# A nanobody on the helical face of a glyoxalase

The surface we are looking at is a patch of helices on a glyoxalase from Actinomycetes, where acidic side chains border a stretch of alanines and leucines. A nanobody was modeled over it and altered step by step, each variant being compared with the best design so far, the baseline. Every structure and every shift in binding here was predicted, not measured.

The target: MTSFAAVSVVTHDMAAAIDFYSCLGLRLASGGPTDDHVEFDGEGVRLMLDTETLISQLDPTWRRPTGGHAIALAFQCSAPAEVDALFEALTTLGAKAKQQPWNAFWGQRYASVLDMDGNQVDLFCPL

The starting nanobody: DVQLQASGGGSVQAGGSLRLSCVASQNIDSIYFIGWYRQVPGSQRERVALILASRILYAGSVEGRFTISRDNAKNSIYLQMNNLKPEDSAVYYCRALYRESYWGQGTQVTVSS

Predicted structure:
């Protein structure tokens, strides 16, 4: 049976990306801030980080995408107040705010940031 | 709930030093950040120093003069304040951002010229 196993993010700054994703409760499973490949454990899904250097060696045609965000990574918090707390922690760490925490009409506390490489990351919790 | 107890404030002449302490009521392995804020009457609380993830962040006005540190065995953080100036006079608060924000009681620092 095929399963959804991992998401891979290409980063220009491994140390900064590790700091960002560690705040989201993911456990660093292998690698570190000076490596070209790092893996985090999630519950059933891994998050992988690869440097631009590594990806460009594997695919010389790779270029960092521009334009609007086609994909977002969403993290469920344990309580609505944690959405606000985690939003503050990530933006204090240097992540760009995209959407301040708010009570969305579909029944969630919701916020959005950009990770250190400009990818959309959403934080949410049912109300 | 996390309870935070701040201490170590006092009066000192300009150029002097003080060391603030903050003790947490329990071990918080998954805190987002912990650190110090200060407030002058009539102003908003301002961030002074934080420990978050693998980084330490200082307000520009205190960088090089203040040092934050942590002792995990004692569930404590400290703020060593050197070369104090009159503009450092404020009530100092410790804060932990865990699942929500927790604040200690303030401790007054007064620096006379």
């Amino acid at each position: 049976m095929t399963s959804f196993a991992a998401v891979s993010v290409v980063t220009h700054d491994m140390a900064a990306a590790i700091d960002f994703y560690s705040c989201l409760g993911l456990r660093l499973a292998s690698g570190g801030p000076t490596d070209d490949h790092v893996e985090f454990d999630g519950e059933g899904v891994r998050l992988m980080l690869d440097t631009e250097t590594l990806i460009s060696q594997l695919d010389p045609t790779w270029r960092r995408p521009t334009g609007g965000h086609a994909i977002a990574l969403a993290f469920q918090c344990s309580a609505p107040a944690e959405v606000d707390a985690l939003f503050e922690a990530l933006t204090t760490l240097g992540a760009k705010a995209k959407q301040q925490p708010w009570n969305a009409f579909w029944g969630q506390r919701y916020a959005s940031v950009l990770d250190m490489d400009g990818n959309q990351v959403d934080l949410f919790c049912p109300l | 709930d996390v309870q935070l107890q701040a201490s170590g404030g006092g009066s000192v002449q300009a150029g002097g030093s003080l060391r603030l302490s903050c003790v947490a009521s329990q071990n918080i392995d998954s805190i987002y950040f912990i650190g110090w804020y200060r407030q002058v009457p009539g102003s908003q609380r301002e961030r002074v120093a934080l420990i978050l993830a693998s980084r330490i962040l200082y307000a520009g006005s205190v960088e090089g003069r203040f040092t934050i540190s942590r002792d995990n065995a004692k569930n404590s953080i400290y703020l060593q304040m050197n070369n104090l100036k009159p503009e450092d006079s404020a009530v100092y608060y410790c804060r932990a951002l865990y699942r929500e924000s927790y604040w200690g009681q303030g401790t007054q620092v007064t620096v006379s010229s």

Numbering runs sequentially along each chain, not by an antibody scheme. At the start, the nanobody's CDR1 loop lay over the target's Glu82 to Ala89, CDR2 reached target Asp19, Thr92 and Leu93, and CDR3 met target Glu82, Ala85, Glu88 and Ala89. All changes were made in the nanobody.

## Leucine in place of Arg55, arginine in place of Leu97

Arg55, in CDR2, hydrogen-bonded to the backbone of target Leu93, while Leu97, in CDR3, rested on target Ala85, Glu88 and Ala89. Our calculations indicated that these changes strongly disfavored complex formation. No reliable pose emerged. Losing the bond or pushing a charge against the alanines could each be responsible.

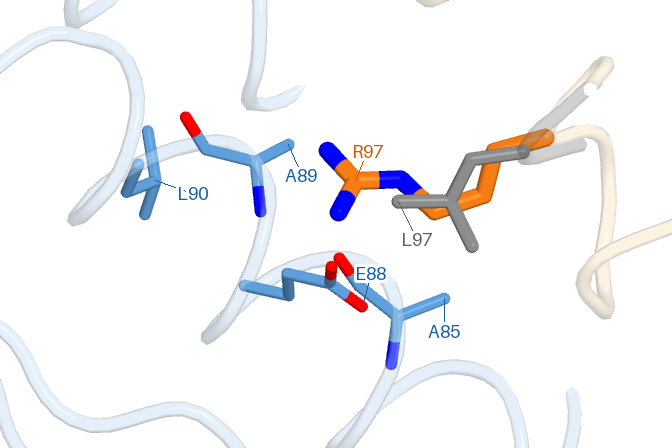
Arginine in place of Leu97, overlaid on the baseline pose near target Ala85, Glu88 and Ala89, with old side chains gray, new ones orange and target residues blue. Throughout, dashed lines are the polar contacts of just the one model drawn; the text goes by what most predictions agree on, which may be fewer bonds.

## Leucine in place of Ile31, alanine in place of Tyr98

Ile31, in CDR1, had no lasting contact, and Tyr98, in CDR3, only grazed target Ala85. This variant came out as a likely tighter binder and became the baseline. Neither position gained contacts, and the nanobody's Arg99 lost its backbone hydrogen bond to target Glu82, so the contacts do not explain the gain.

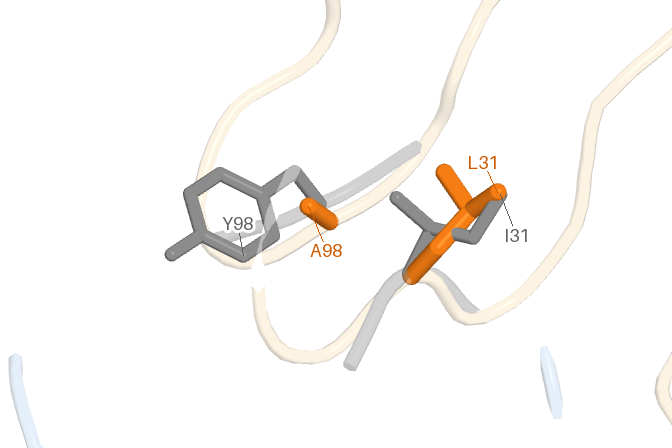
Leucine in place of Ile31 and alanine in place of Tyr98, with no target residue close enough to draw.

## Isoleucine in place of Leu52

Leu52, in CDR2, lay against target Thr92 and Leu93. Predicted binding improved, and the change was kept. Isoleucine also reached target Ala89, while neighboring Ala53 now touched target Leu93 and Ser54 added a backbone hydrogen bond to target Asp19. Branching closer to the backbone probably seated the loop more snugly.

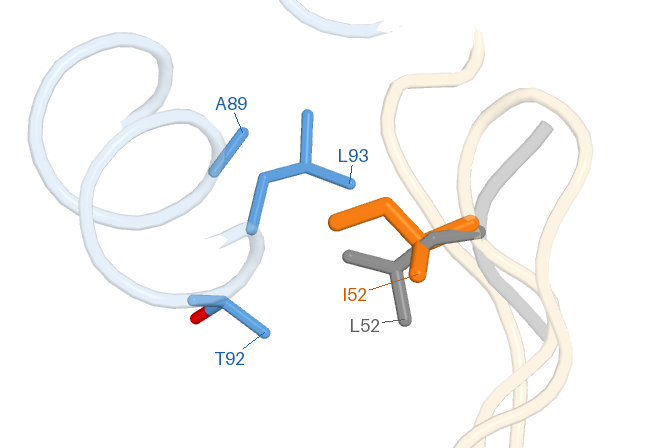
Isoleucine in place of Leu52, with target Ala89, Thr92 and Leu93.

## Proline in place of Ala53, asparagine in place of Ser54

Ala53 touched target Asp19 and Leu93, and Ser54 held that aspartate through side chain and backbone. We computed much weaker binding, with no dependable pose. Proline may have distorted CDR2, or asparagine may have been too long to reproduce serine's bonding.

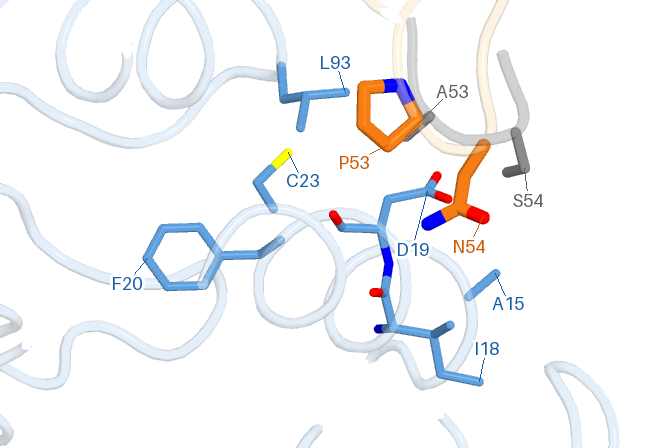
Proline in place of Ala53 and asparagine in place of Ser54, overlaid on the baseline pose near target Asp19, Cys23 and Leu93.

## Phenylalanine in place of Ile52

Ile52 nestled against target Ala89, Thr92 and Leu93. The modeling suggested that phenylalanine greatly loosened binding, and it found no convincing placement. The ring was presumably too bulky for this spot.

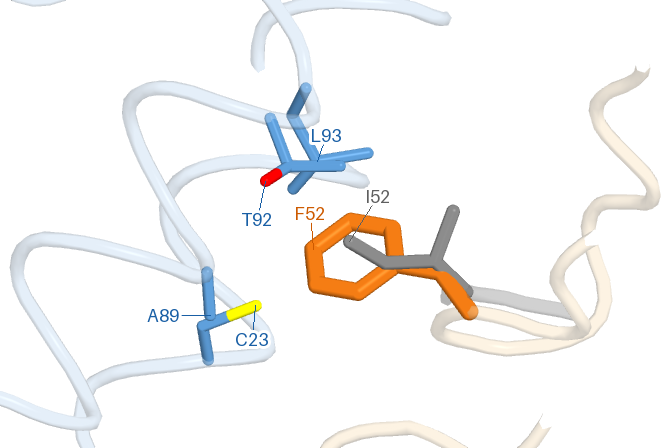
Phenylalanine in place of Ile52, overlaid on the baseline pose near target Ala89, Thr92 and Leu93.

## Phenylalanine in place of Ala53, isoleucine in place of Leu57

Ala53 sat against target Asp19 and Leu93, while Leu57, also in CDR2, brushed target Thr92. Our calculations indicated that the pair strongly disfavored the complex. Phe53 met target Cys23 and Ile57 met target Leu93, but Ser54 let go of target Asp19, and Arg99 lost a hydrogen bond to target Ser78. The rigid ring may have pried CDR2 away, though it was not tested alone.

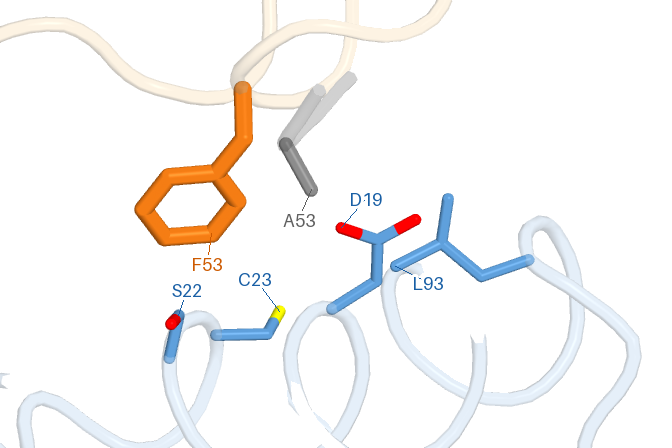
Phenylalanine in place of Ala53, with target Asp19, Ser22, Cys23 and Leu93.

## Histidine in place of Tyr32, proline in place of Ala53

Tyr32, in CDR1, hydrogen-bonded to target Glu82 and covered target Ala85, Leu86 and Ala89; Ala53 still touched target Asp19 and Leu93. The result was a likely far looser binder. The pose shifted: His32 scarcely reached target Glu82, Pro53 lay on target Ser22, and Phe33 left target Glu88 for Cys23 and Leu86. A smaller ring and a stiffened loop may both have unseated the nanobody.

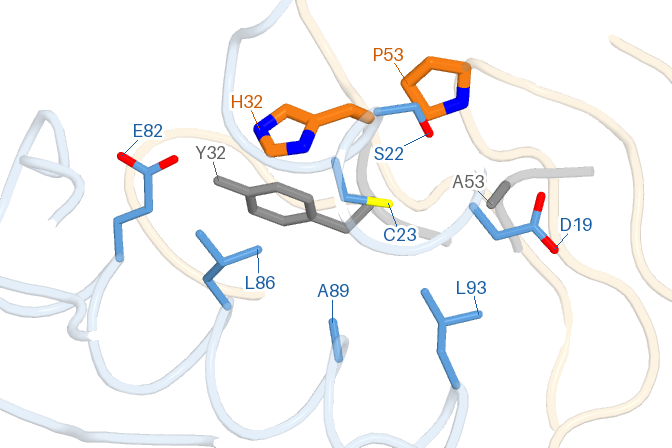
Histidine in place of Tyr32 and proline in place of Ala53, with target Asp19, Ser22, Glu82 and Leu86.

## Valine in place of Ile52, glycine in place of Ala53

Together, Ile52 and Ala53 covered target Asp19, Ala89, Thr92 and Leu93. Predicted binding deteriorated sharply, leaving no trustworthy pose. Each change removed a carbon, plausibly thinning the packing, and glycine may also have slackened the loop.

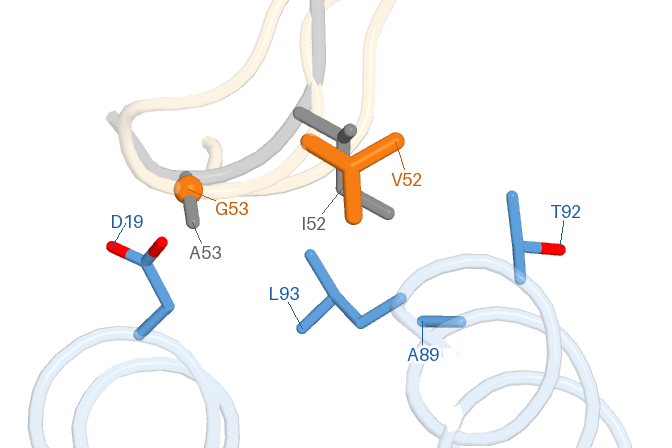
Valine in place of Ile52 and glycine in place of Ala53, with target Asp19, Ala89, Thr92 and Leu93.

## Tryptophan in place of Leu97, leucine in place of Ala98

Leu97 rested on target Ala85 and Glu88, and Ala98 just skimmed target Ala85. The computation gave much weaker binding and no settled pose. Since position 98 had once held tyrosine, crowding by tryptophan seems the likelier cause.

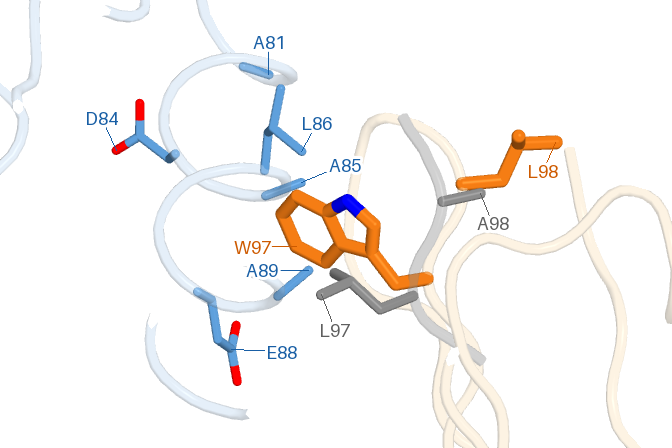
Tryptophan in place of Leu97 and leucine in place of Ala98, overlaid on the baseline pose near target Ala85 and Glu88.

## Glycine in place of Arg55, leucine in place of Arg95

Arg55 lay against target Asp19 and bonded to the target's Leu93 backbone; Arg95, in CDR3, formed a salt bridge with target Glu88. The modeling suggested greatly loosened binding, without a credible pose. Stripping positive charge from beside these acids probably contributed.

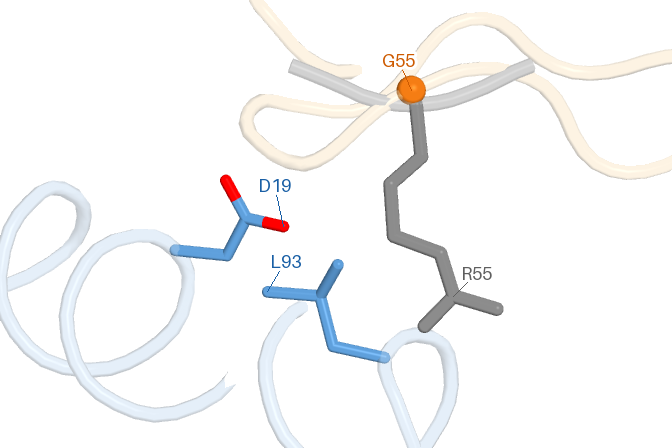
Glycine in place of Arg55, overlaid on the baseline pose near target Asp19 and Leu93.

## Glycine in place of Ser54

Ser54 was hydrogen-bonded to target Asp19. Our calculations indicated that glycine disfavored complex formation. Gly54 kept no steady contact, and Arg99 lost its bond to target Ser78. Serine's hydroxyl apparently helped hold the backbone in bonding position too.

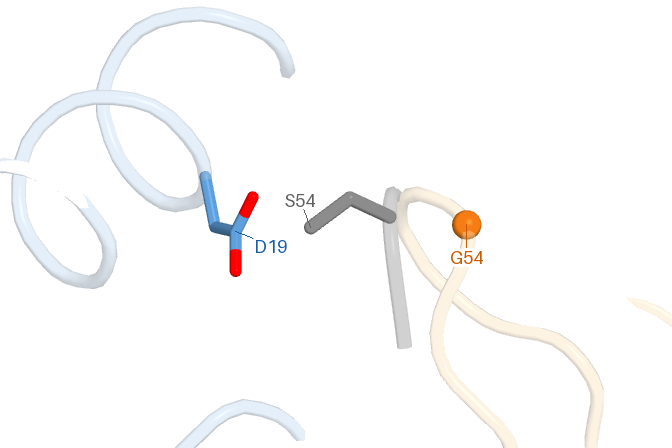
Glycine in place of Ser54, with target Asp19.

## Valine in place of Arg95

This time Arg95, the partner of target Glu88, changed alone. The variant was likely a far looser binder, and it could not be placed reliably. Valine is short and uncharged, so the lost salt bridge is the natural explanation.

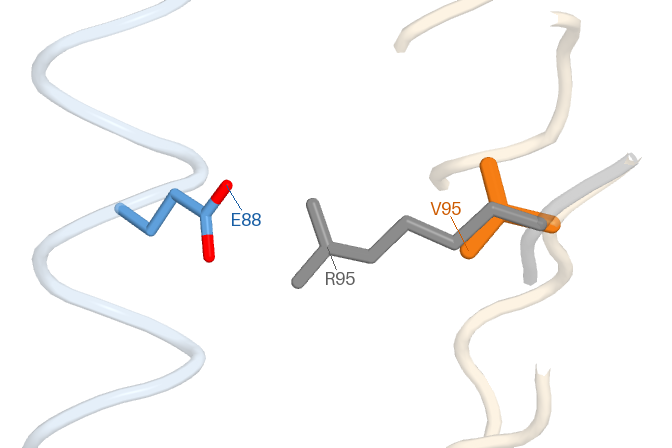
Valine in place of Arg95, overlaid on the baseline pose near target Glu88.

## Phenylalanine in place of Tyr32, methionine in place of Phe33

Tyr32 offered its hydroxyl to target Glu82, while Phe33, next along CDR1, lay on target Glu88 and Ala89. Predicted binding deteriorated. Phe32 preserved the ring's packing but not the hydrogen bond, and Met33 traded target Ala89 for Thr92. Arg99 also moved from target Glu82 to Ala79. The missing hydroxyl or the missing ring at 33 could account for the decline.

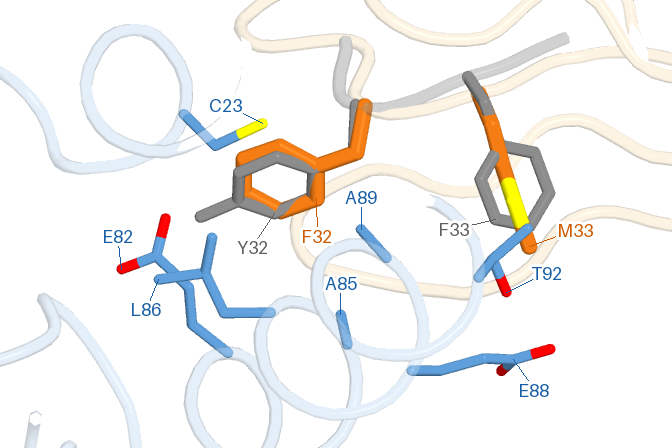
Phenylalanine in place of Tyr32 and methionine in place of Phe33, with target Glu82, Glu88, Ala89 and Thr92.

## Methionine in place of Phe33, tyrosine in place of Arg95

Both old residues met target Glu88, Phe33 by packing and Arg95 by charge. We computed much weaker binding, and no pose was convincing. Tyrosine can donate a hydrogen bond but lacks a positive charge, again pointing to the salt bridge, although methionine may have contributed.

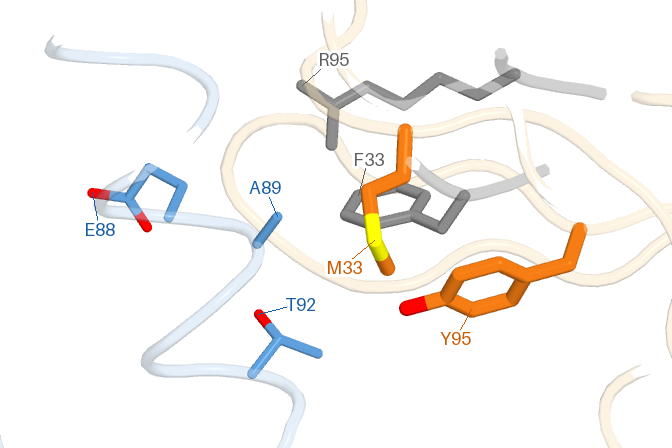
Methionine in place of Phe33 and tyrosine in place of Arg95, with target Glu88, Ala89 and Thr92.

## Glutamine in place of Tyr32, lysine in place of Ser54

Tyr32 spanned the target's helix from Glu82 to Ala89, and Ser54 gripped target Asp19. The modeling suggested that this pair greatly loosened binding, with no reliable placement. Glutamine lacks the ring's broad surface, and lysine, despite its complementary charge, was perhaps too long.

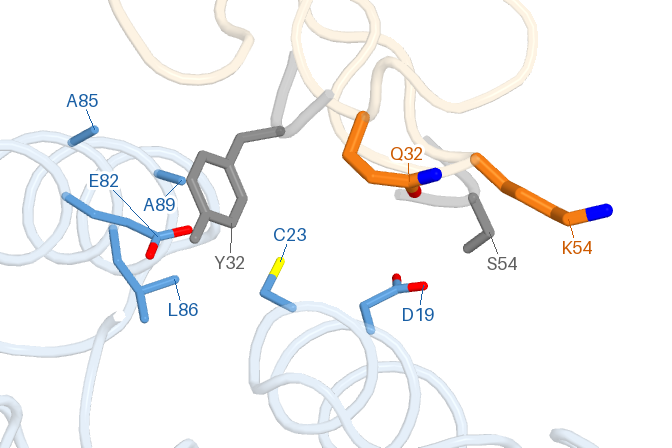
Glutamine in place of Tyr32 and lysine in place of Ser54, overlaid on the baseline pose near target Asp19, Glu82 and Leu86.

## Glutamine in place of Ala53, alanine in place of Arg99

Ala53 touched target Asp19 and Leu93; Arg99, in CDR3, bonded to target Ser78 and leaned on target Glu82. Our calculations indicated that these changes favored complex formation, making this the baseline. Gln53 kept alanine's contacts and added target Cys23, while Ala99 retained only target Glu82. Flexible glutamine may have fitted where phenylalanine had not, but neither change was isolated.

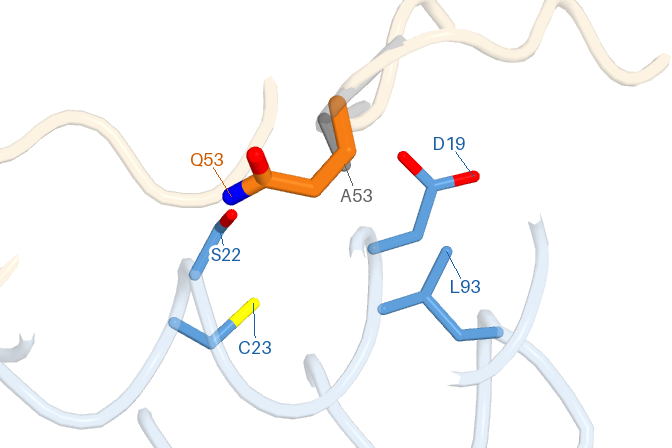
Glutamine in place of Ala53, with target Asp19, Ser22, Cys23 and Leu93.

## Asparagine in place of Ser54, lysine in place of Ala99

Ser54 still bonded to target Asp19, and Ala99 touched target Glu82. This variant came out as a likely looser binder. Lys99 lay against target Glu82 without a salt bridge, and Asn54 made no lasting contact. Arg55 paired with target Asp19 but gave up the target's Leu93 backbone, apparently a poor exchange for serine's hold.

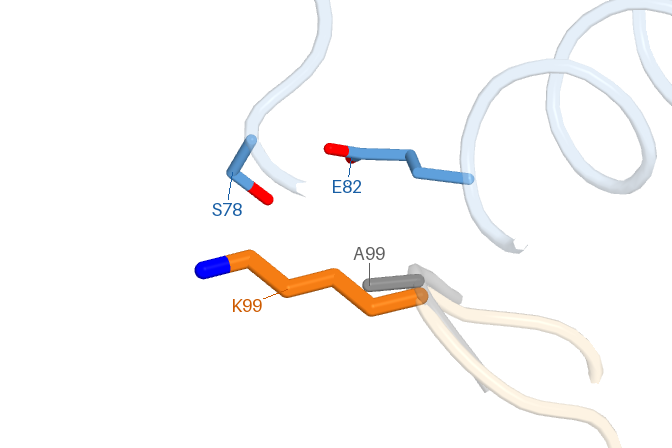
Lysine in place of Ala99, with target Ser78 and Glu82.

## What this target wants from a binder

The best design carried Leu31, Ile52, Gln53, Ala98 and Ala99. It was predicted to bind far better than the starting nanobody, with a confidently modeled interface.

Its sequence: DVQLQASGGGSVQAGGSLRLSCVASQNIDSLYFIGWYRQVPGSQRERVALIIQSRILYAGSVEGRFTISRDNAKNSIYLQMNNLKPEDSAVYYCRALAAESYWGQGTQVTVSS

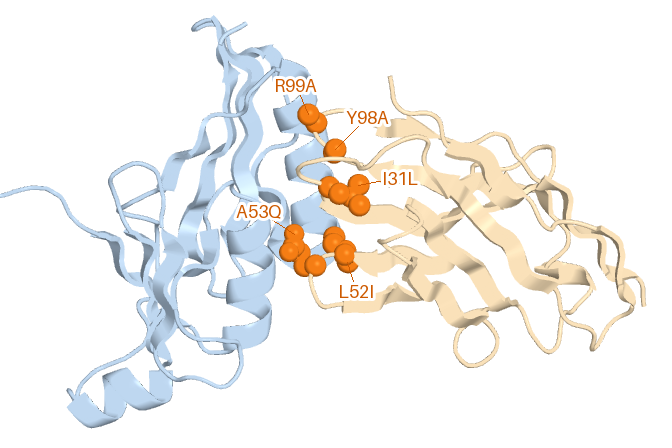
The final complex, target pale blue and nanobody pale orange, with side chains that differ from the start as orange spheres.

The predictions favor a nonpolar center flanked by partners for the target's acids: arginine at nanobody position 95 for Glu88, serine at 54 for Asp19, and tyrosine at 32 for Glu82, its ring covering the adjoining helix. In the center, they favor isoleucine at 52 against target Ala89, Thr92 and Leu93. Single changes support the choices at 52, 54 and 95.

Paired changes argue more tentatively for keeping Phe33, Arg55 and Leu97, for glutamine at 53 reaching target Cys23, and for small residues at 98 and 99. In the final model, Leu57 and framework Arg47 also met target Thr92.

The predictions disfavor removing the charge at 95, replacing Ser54, or putting a large ring at 52. With less certainty, they also disfavor rings at 53 or 97, and proline or glycine at 53.